Nanobody variants against the S4 RNA-binding domain of Streptococcus pneumoniae tyrosine–tRNA ligase

Target S4 domain: NNIVELLVSSGIVNSKRQAREDVQNGAIYVNGDRIQDLDYVLSDADKLENELTVIRRGKKKYFVLTY

Starting nanobody (VHH): AVQLQASGGGFVQPGGSLRLSCAASGFTLSTYDMGWFRQAPGKEREFVSAIFRRGGVKYYADSVKGRFTISRDNSKNTVYLQMNSLRAEDTATYYCARFREGRGYFELVDGNADVWGQGTQVTVSS

The two are predicted to dock like this:
Amino acid sequence: NNIVELLVSSGIVNSKRQAREDVQNGAIYVNGDRIQDLDYVLSDADKLENELTVIRRGKKKYFVLTY
Amino acid sequence: AVQLQASGGGFVQPGGSLRLSCAASGFTLSTYDMGWFRQAPGKEREFVSAIFRRGGVKYYADSVKGRFTISRDNSKNTVYLQMNSLRAEDTATYYCARFREGRGYFELVDGNADVWGQGTQVTVSS
């Protein structure tokens, strides 16, 4: 599951087209790090204390993924 | 009755510090995800910081990271927000909140909180 698929399946973004645009435009951050690689795959290194990942979309929208 | 009591706001000059407190009653604060939000006049309420029950993970909006520190004192059933290096853009009413339980995925937004403290005003001006 790359970042584009994750954004859509989690409901953060409504379509793969919009998700690709958001990633390419630099609007997507994983734990504060901007991700512009459309093929980026979240790993254990992206899990804060192995409990959760925070994704920011744009300037002020924060989303929590729990495991 | 479940309640949150926020306090500690005030007037401060740029570069100054304030510490907000949020005391919980009627529930054990450490068993919930807790957060701080803020709202400036004419703007939407926005996420500031959260402390999560699992792992004690702390997270901050980018606009406050490195300047604000969230913490929890379980013996006092209280969450704190230490605000340092305050700027005019931090002027807002600050609200503490308890997030709803049972979530596998959720947005850090006011609609996902089920208990709110009353607001406490922070004004940063020269």

The site lay mainly on the target's strands. The nanobody's CDR3 ran along one of them, with Gly104, Phe106 and Leu108 making backbone hydrogen bonds to target Thr66, Val64 and Tyr62. From CDR2, Phe52, Val57 and Tyr59 covered a hydrophobic patch that included target Leu48, Leu52 and Val54. Binder Glu46, Arg54 and Asp62 formed salt bridges with target Lys60, Glu51 and Arg56, respectively.

All structures and binding effects here were computed, not measured. Numbering is sequential along each chain and follows no antibody scheme. Each mutant was made from, and compared with, the best design so far, called the parent.

The Phe52Met+Arg54Ala mutant was predicted to bind far less tightly than the parent. In CDR2, Phe52 had rested on target Leu52 and Val64, while Arg54 had paired with target Glu51. The mutant could not be placed reliably, so the effect of losing the ring could not be told from that of losing the charge.

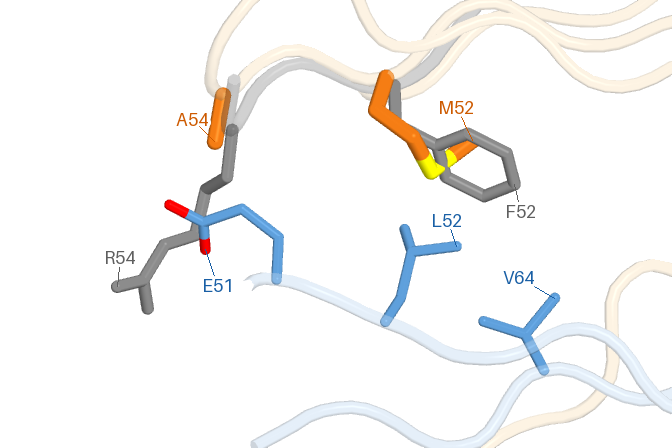
Phe52Met+Arg54Ala laid onto the parent's pose, with old side chains gray, new ones orange, and target Glu51, Leu52 and Val64 blue. Throughout, dashed lines are the polar contacts of just the one model drawn; a bond that most other predictions lack is treated as absent in the text.

As far as predicted binding went, Phe52Val+Gly104Ser was highly detrimental. Valine offered less surface to target Leu52 and Val64, and serine added a side chain where the CDR3 backbone had bonded to target Thr66. No dependable pose emerged to show which mattered.

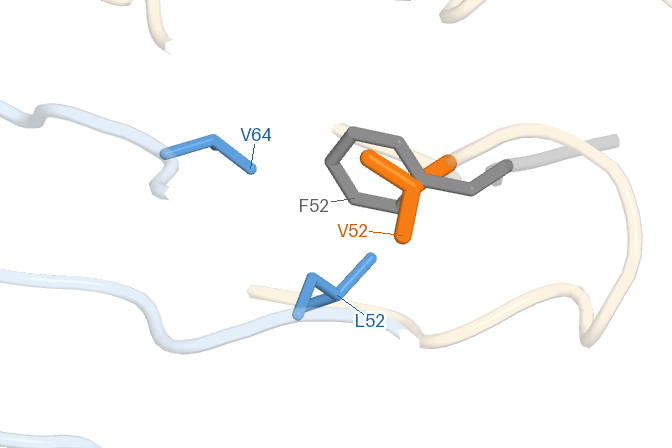
Phe52Val beside target Leu52 and Val64.

In the model, Phe52Val+Tyr105Arg appeared to leave the nanobody much worse at binding. Tyr105 had lain against target Ser10, Ile12, Phe63 and Leu65, a mostly nonpolar surface that probably suited a charge poorly, and arginine only grazed target Val64 and Leu65. The pose shifted, putting Val52 against target Glu49, Glu51 and Leu52 and breaking the hydrogen bonds to target Gly32 and Thr66.

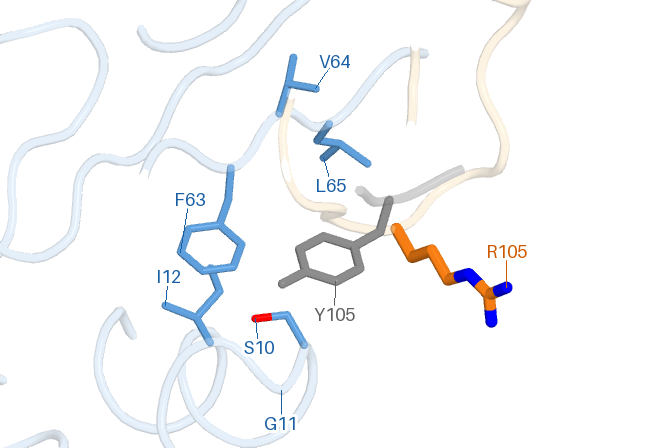
Tyr105Arg with target Ser10, Ile12, Phe63, Val64 and Leu65.

Introduced into the parent, Tyr59Val+Phe106Ile produced a loss in computed binding. Tyr59 had touched target Asn31, Leu48, Val54 and Tyr62 and hydrogen-bonded to the backbone of target Gly32, whereas the short valine reached only Val54. Ile106 kept the backbone bond to target Val64 but no longer packed against it. Either reduction could have contributed.

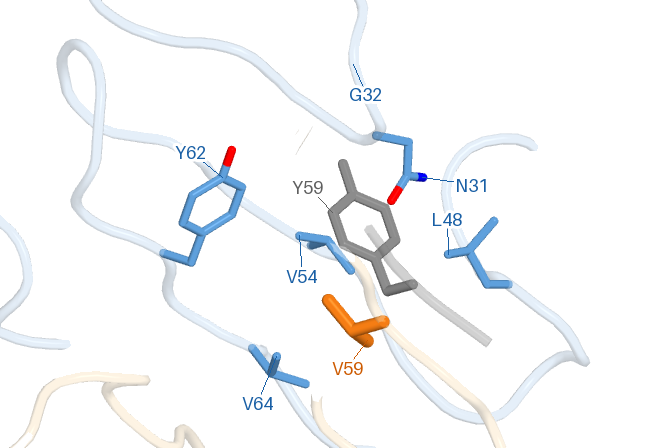
Tyr59Val with target Asn31, Gly32, Leu48, Val54 and Tyr62.

The complex with Arg54Ile+Phe106Thr was predicted to be far weaker than the parent's. Isoleucine could not form a salt bridge with target Glu51, and threonine put a small polar group where a ring had covered target Val64. The modelled placement was too uncertain to reveal new contacts.

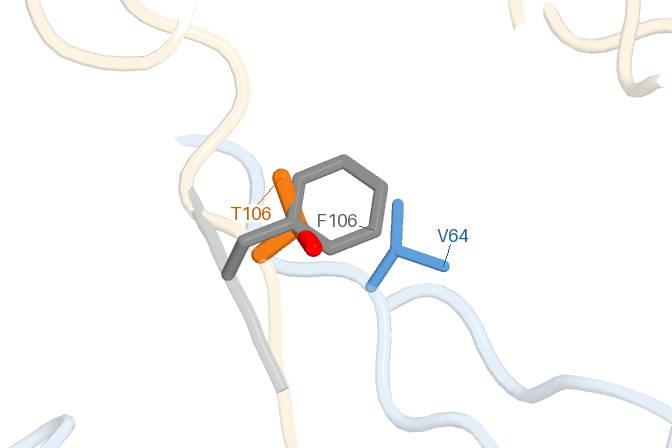
Phe106Thr next to target Val64.

For modelled binding, Phe52Tyr+Leu108Tyr was strongly detrimental. Phe52 and Leu108 had both leaned on target Val64, as well as on target Leu52 and Tyr62, respectively. Added hydroxyls and bulk may have fitted this hydrophobic area badly, though there was no trustworthy pose to confirm it.

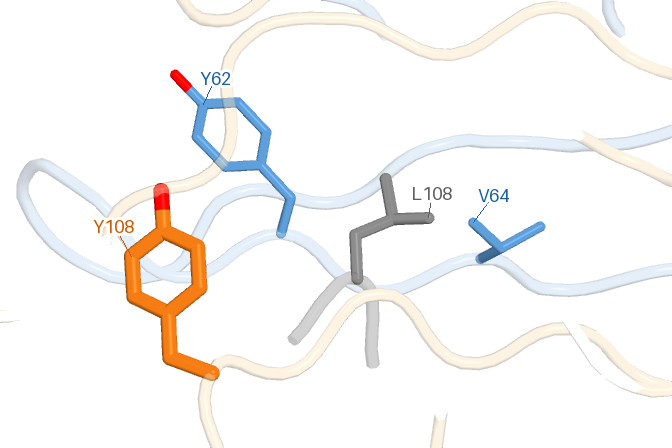
Leu108Tyr laid onto the parent's pose, with target Tyr62 and Val64.

In the model, Gly55Lys+Arg103Thr appeared to make the nanobody better at binding. Gly55 in CDR2 had scarcely reached the target's acidic loop. Lys55 lay against target Glu49, hydrogen-bonded to that residue's backbone, and used its own backbone to bond to target Glu51. Binder position 103 only brushed target Thr66 before and after, so the contacts pointed to the lysine, although it was not tested alone. This mutant became the parent.

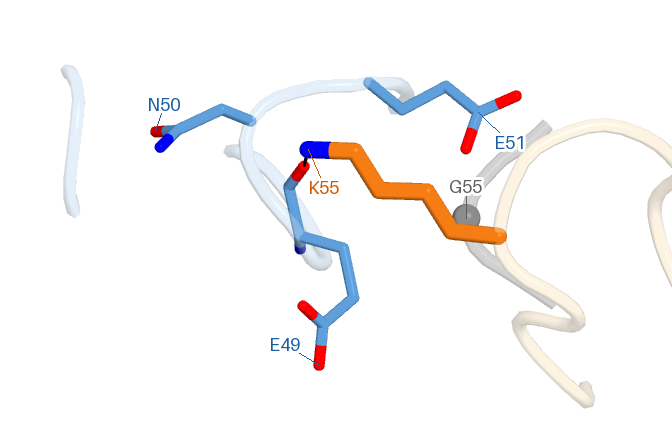
Gly55Lys beside target Glu49, Asn50 and Glu51.

Introduced into the new parent, Phe52Gly+Arg54Lys produced a large predicted loss in binding. Glycine gave up the packing on target Leu52 and Val64. Lys54 touched target Glu51 and bonded to the backbone of target Tyr67, but the nanobody shifted, losing the hydrogen bond from Lys55 to target Glu49 and the backbone pairing with target Thr66. Binder Asp33 also came close to the like-charged target Glu51.

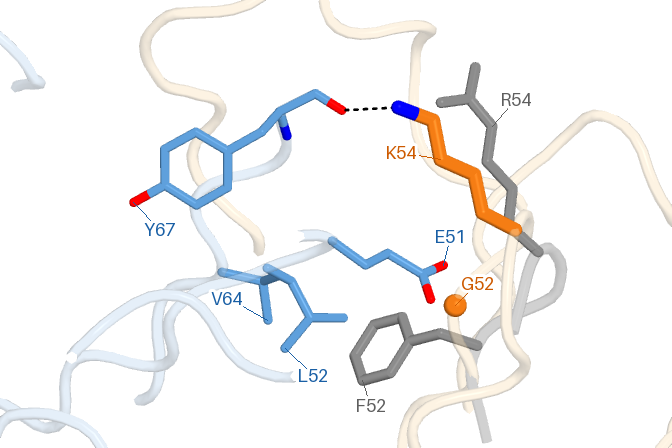
Phe52Gly+Arg54Lys with target Glu51, Leu52, Val64 and Tyr67.

The Phe106Ile+Glu107Tyr mutant was expected to bind about as tightly as the parent. Glu107 had rested on target Phe63. In the mutant, Tyr107 took over the backbone bond to target Val64 from position 106, and Ile106 moved onto target Ser10 and Leu65. CDR3 seemed to have slipped by a residue, trading one set of contacts for another, and the swaps were not kept.

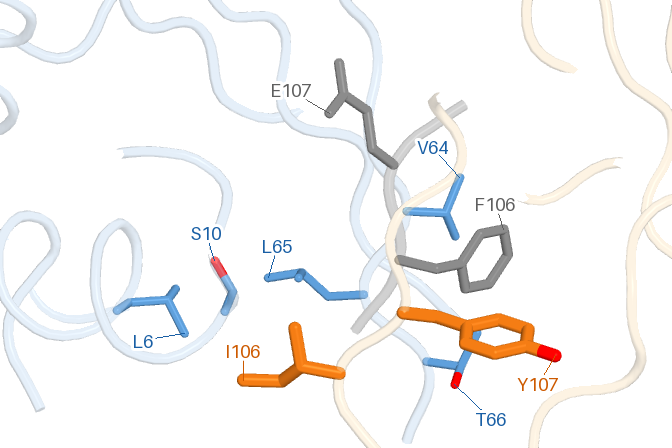
Phe106Ile+Glu107Tyr near target Ser10, Val64 and Leu65, with the parent laid onto the new pose.

As far as computed binding went, Arg54Gly+Tyr59Val was roughly neutral. In this parent Arg54 touched target Glu51 without a salt bridge, and Lys55 picked up that contact when glycine let it go. Val59 again reached only target Val54. The contacts did not explain why losing the tyrosine carried no net cost here, and the parent stayed.

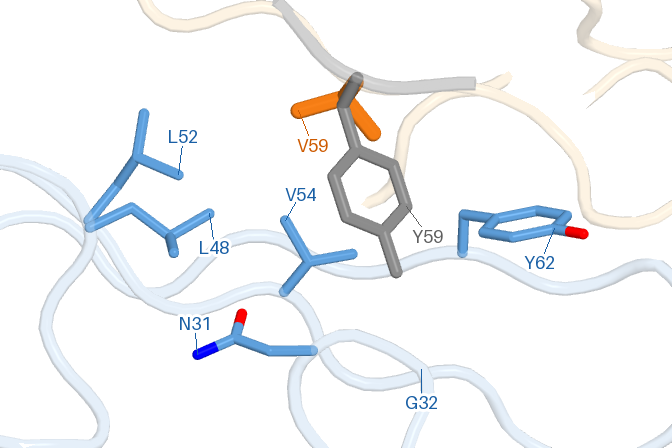
Tyr59Val among target Asn31, Gly32, Leu48, Leu52, Val54 and Tyr62.

In the model, Gly104Lys+Phe106Leu left the nanobody no better or worse at binding. Lys104 added contact with target Leu65, while Leu106 lost the ring's packing on target Val64. Both kept their backbone pairing with the target strand, which may have mattered more than these side chains. Neither swap was carried forward.

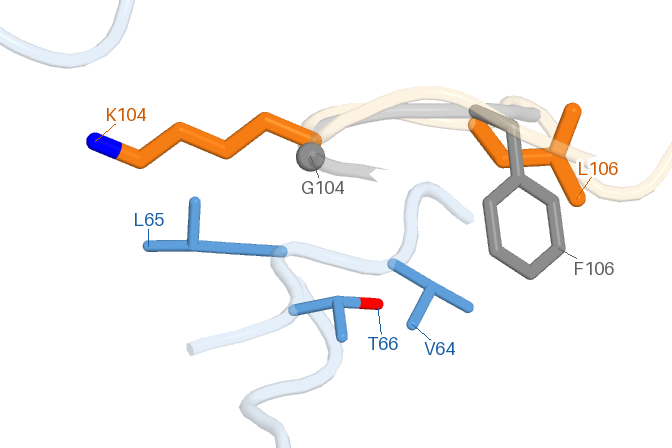
Gly104Lys+Phe106Leu along target Val64, Leu65 and Thr66.

Placed in the parent, Phe52Met+Val57Ile produced no net change in predicted binding. Methionine, long and nonpolar, reached target Leu52 and Val64 as the ring had. Ile57 kept valine's contacts with target Leu48 and Glu49 and added Glu51 and Leu52. Binder Arg54 regained its salt bridge, but Lys55 lost part of its hold on the acidic loop. The parent was retained.

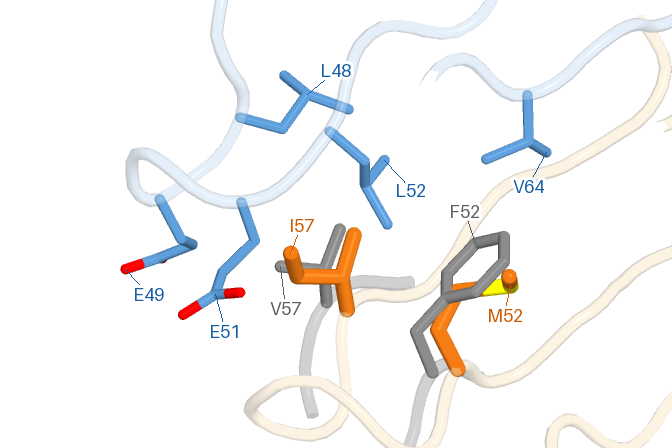
Phe52Met+Val57Ile with target Leu48, Glu49, Glu51, Leu52 and Val64.

The Tyr59Leu+Tyr105Pro mutant was computed to bind much less tightly than the parent. Of Tyr59's partners, leucine kept only target Val54. Pro105 still touched target Ser10 and Leu65, but neighbouring Gly104 lost its hydrogen bonds to target Thr66, perhaps because proline constrained the CDR3 backbone.

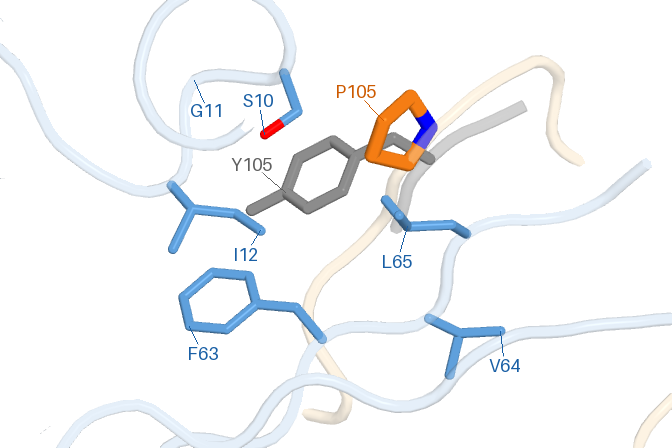
Tyr105Pro with target Ser10, Ile12, Phe63 and Leu65.

For predicted binding, Tyr59Pro+Leu108Ile was severely detrimental. Ile108 preserved leucine's contacts with target Tyr62 and Val64 and added Phe63, whereas Pro59 touched only target Val54. The proline was therefore the likelier cause, since it removed the tyrosine's reach and hydrogen bond and may also have strained the backbone.

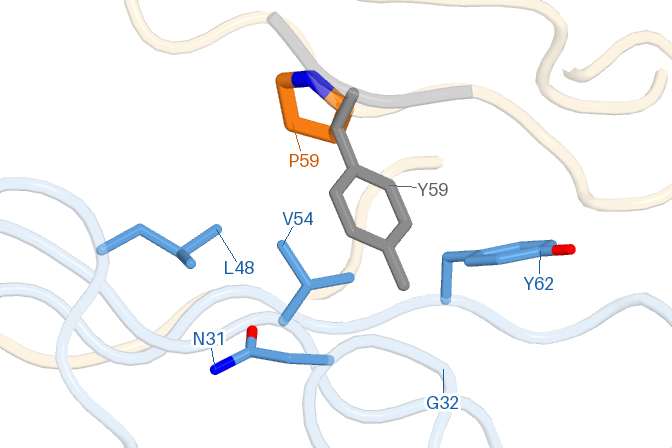
Tyr59Pro with target Asn31, Gly32, Leu48, Val54 and Tyr62.

In the model, Tyr59His+Glu107Trp appeared to leave the nanobody worse at binding. The smaller histidine ring still met target Asn31, Val54 and Tyr62, but missed Leu48 and the bond to Gly32. Trp107 stayed on target Phe63 and also touched Lys61, at the price of a negative charge. An aromatic ring at binder position 59 may not have been enough by itself.

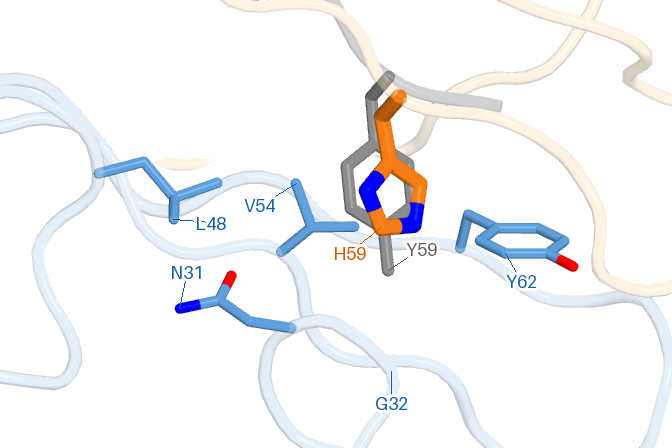
Tyr59His with target Asn31, Gly32, Leu48, Val54 and Tyr62.

Introduced into the parent, Arg54Gly+Tyr105Thr produced a gain in predicted binding. The compact Thr105 kept the contacts with target Ser10 and Leu65 and also reached Ile12, which tyrosine had not touched in this parent. Gly54 largely withdrew from target Glu51, and Lys55 settled against that residue. Either a closer CDR3 fit or more room for the lysine could have helped. Both swaps were carried forward.

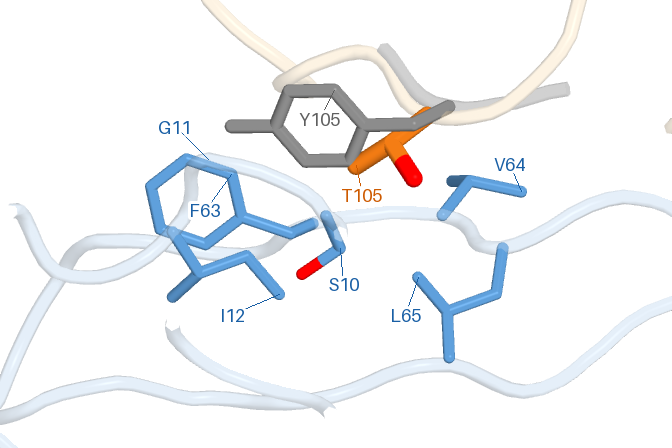
Tyr105Thr with target Ser10, Ile12, Phe63 and Leu65.

The complex with Tyr59Val+Gly104Met was predicted to be weaker than the new parent's. Met104 preserved glycine's backbone bonds to target Thr66, while Val59 gave up target Asn31, Gly32, Leu48 and Tyr62. That made the missing tyrosine the more plausible cause.

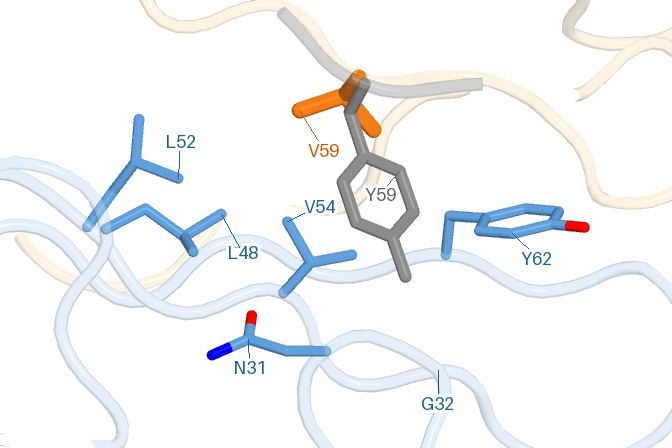
Tyr59Val shown with target Asn31, Gly32, Leu48, Leu52, Val54 and Tyr62.

As far as modelled binding went, Leu29Val+Gly102Leu was beneficial. Neither position 29 in CDR1 nor position 102 in CDR3 made steady contact with the target, before or after. Framework Asp62 gained a hydrogen bond to target Tyr62, but the contacts did not explain how the swaps helped. This mutant replaced the parent.

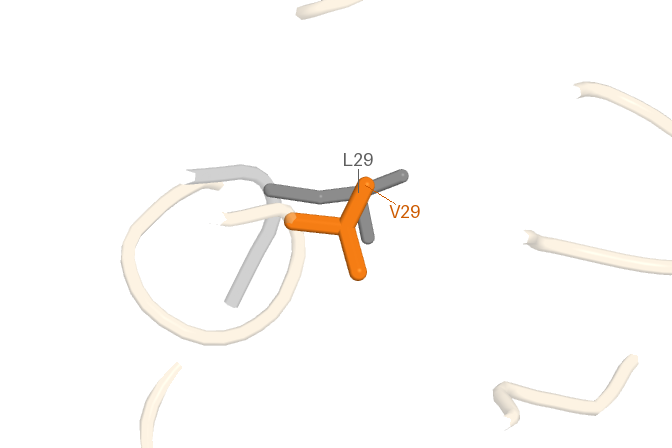
Leu29Val, with no target residue close enough to be drawn.

The best design overall was thus Leu29Val+Arg54Gly+Gly55Lys+Gly102Leu+Arg103Thr+Tyr105Thr. It was predicted to bind far better than the starting nanobody, and its interface was modelled with confidence.

Final nanobody: AVQLQASGGGFVQPGGSLRLSCAASGFTVSTYDMGWFRQAPGKEREFVSAIFRGKGVKYYADSVKGRFTISRDNSKNTVYLQMNSLRAEDTATYYCARFRELTGTFELVDGNADVWGQGTQVTVSS

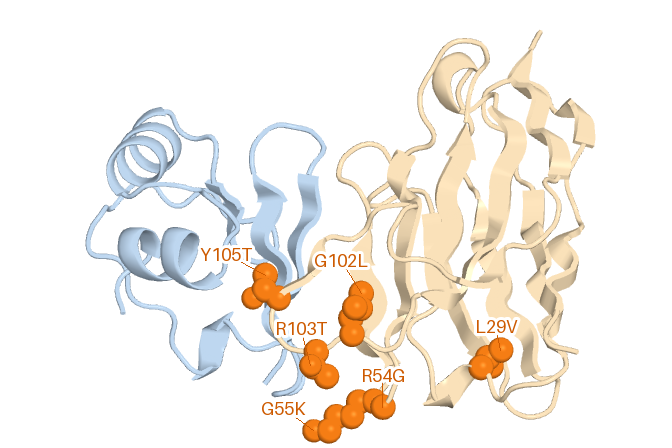
The whole final complex, with the target pale blue, the binder pale orange and side chains that differ from the start as orange spheres.

Because swaps always came in pairs, the preferences of single positions remained inferences. The predictions favored a CDR3 whose backbone at positions 104, 106 and 108 paired with target Thr66, Val64 and Tyr62. Side chains at 104 and 106 had some latitude, while neither mutant replacing Leu108 held up. At 105, an uncharged threonine or tyrosine suited the surface around target Ser10 and Leu65. Framework Glu46 and Asp62, never varied, supplied acidic partners for target Lys60 and Arg56.

In CDR2, the predictions favored a large nonpolar residue at 52 over target Leu52 and Val64, either phenylalanine or, in one setting, methionine. They also favored valine or isoleucine at 57, tyrosine at 59 for its broad packing and bond to target Gly32, and lysine at 55 against target Glu49 and Glu51. With that lysine present, Arg54 was dispensable. The choices to avoid, on these predictions, were small residues at 52, arginine at 105, proline at 59 or 105, and smaller substitutes for Tyr59, which at best broke even.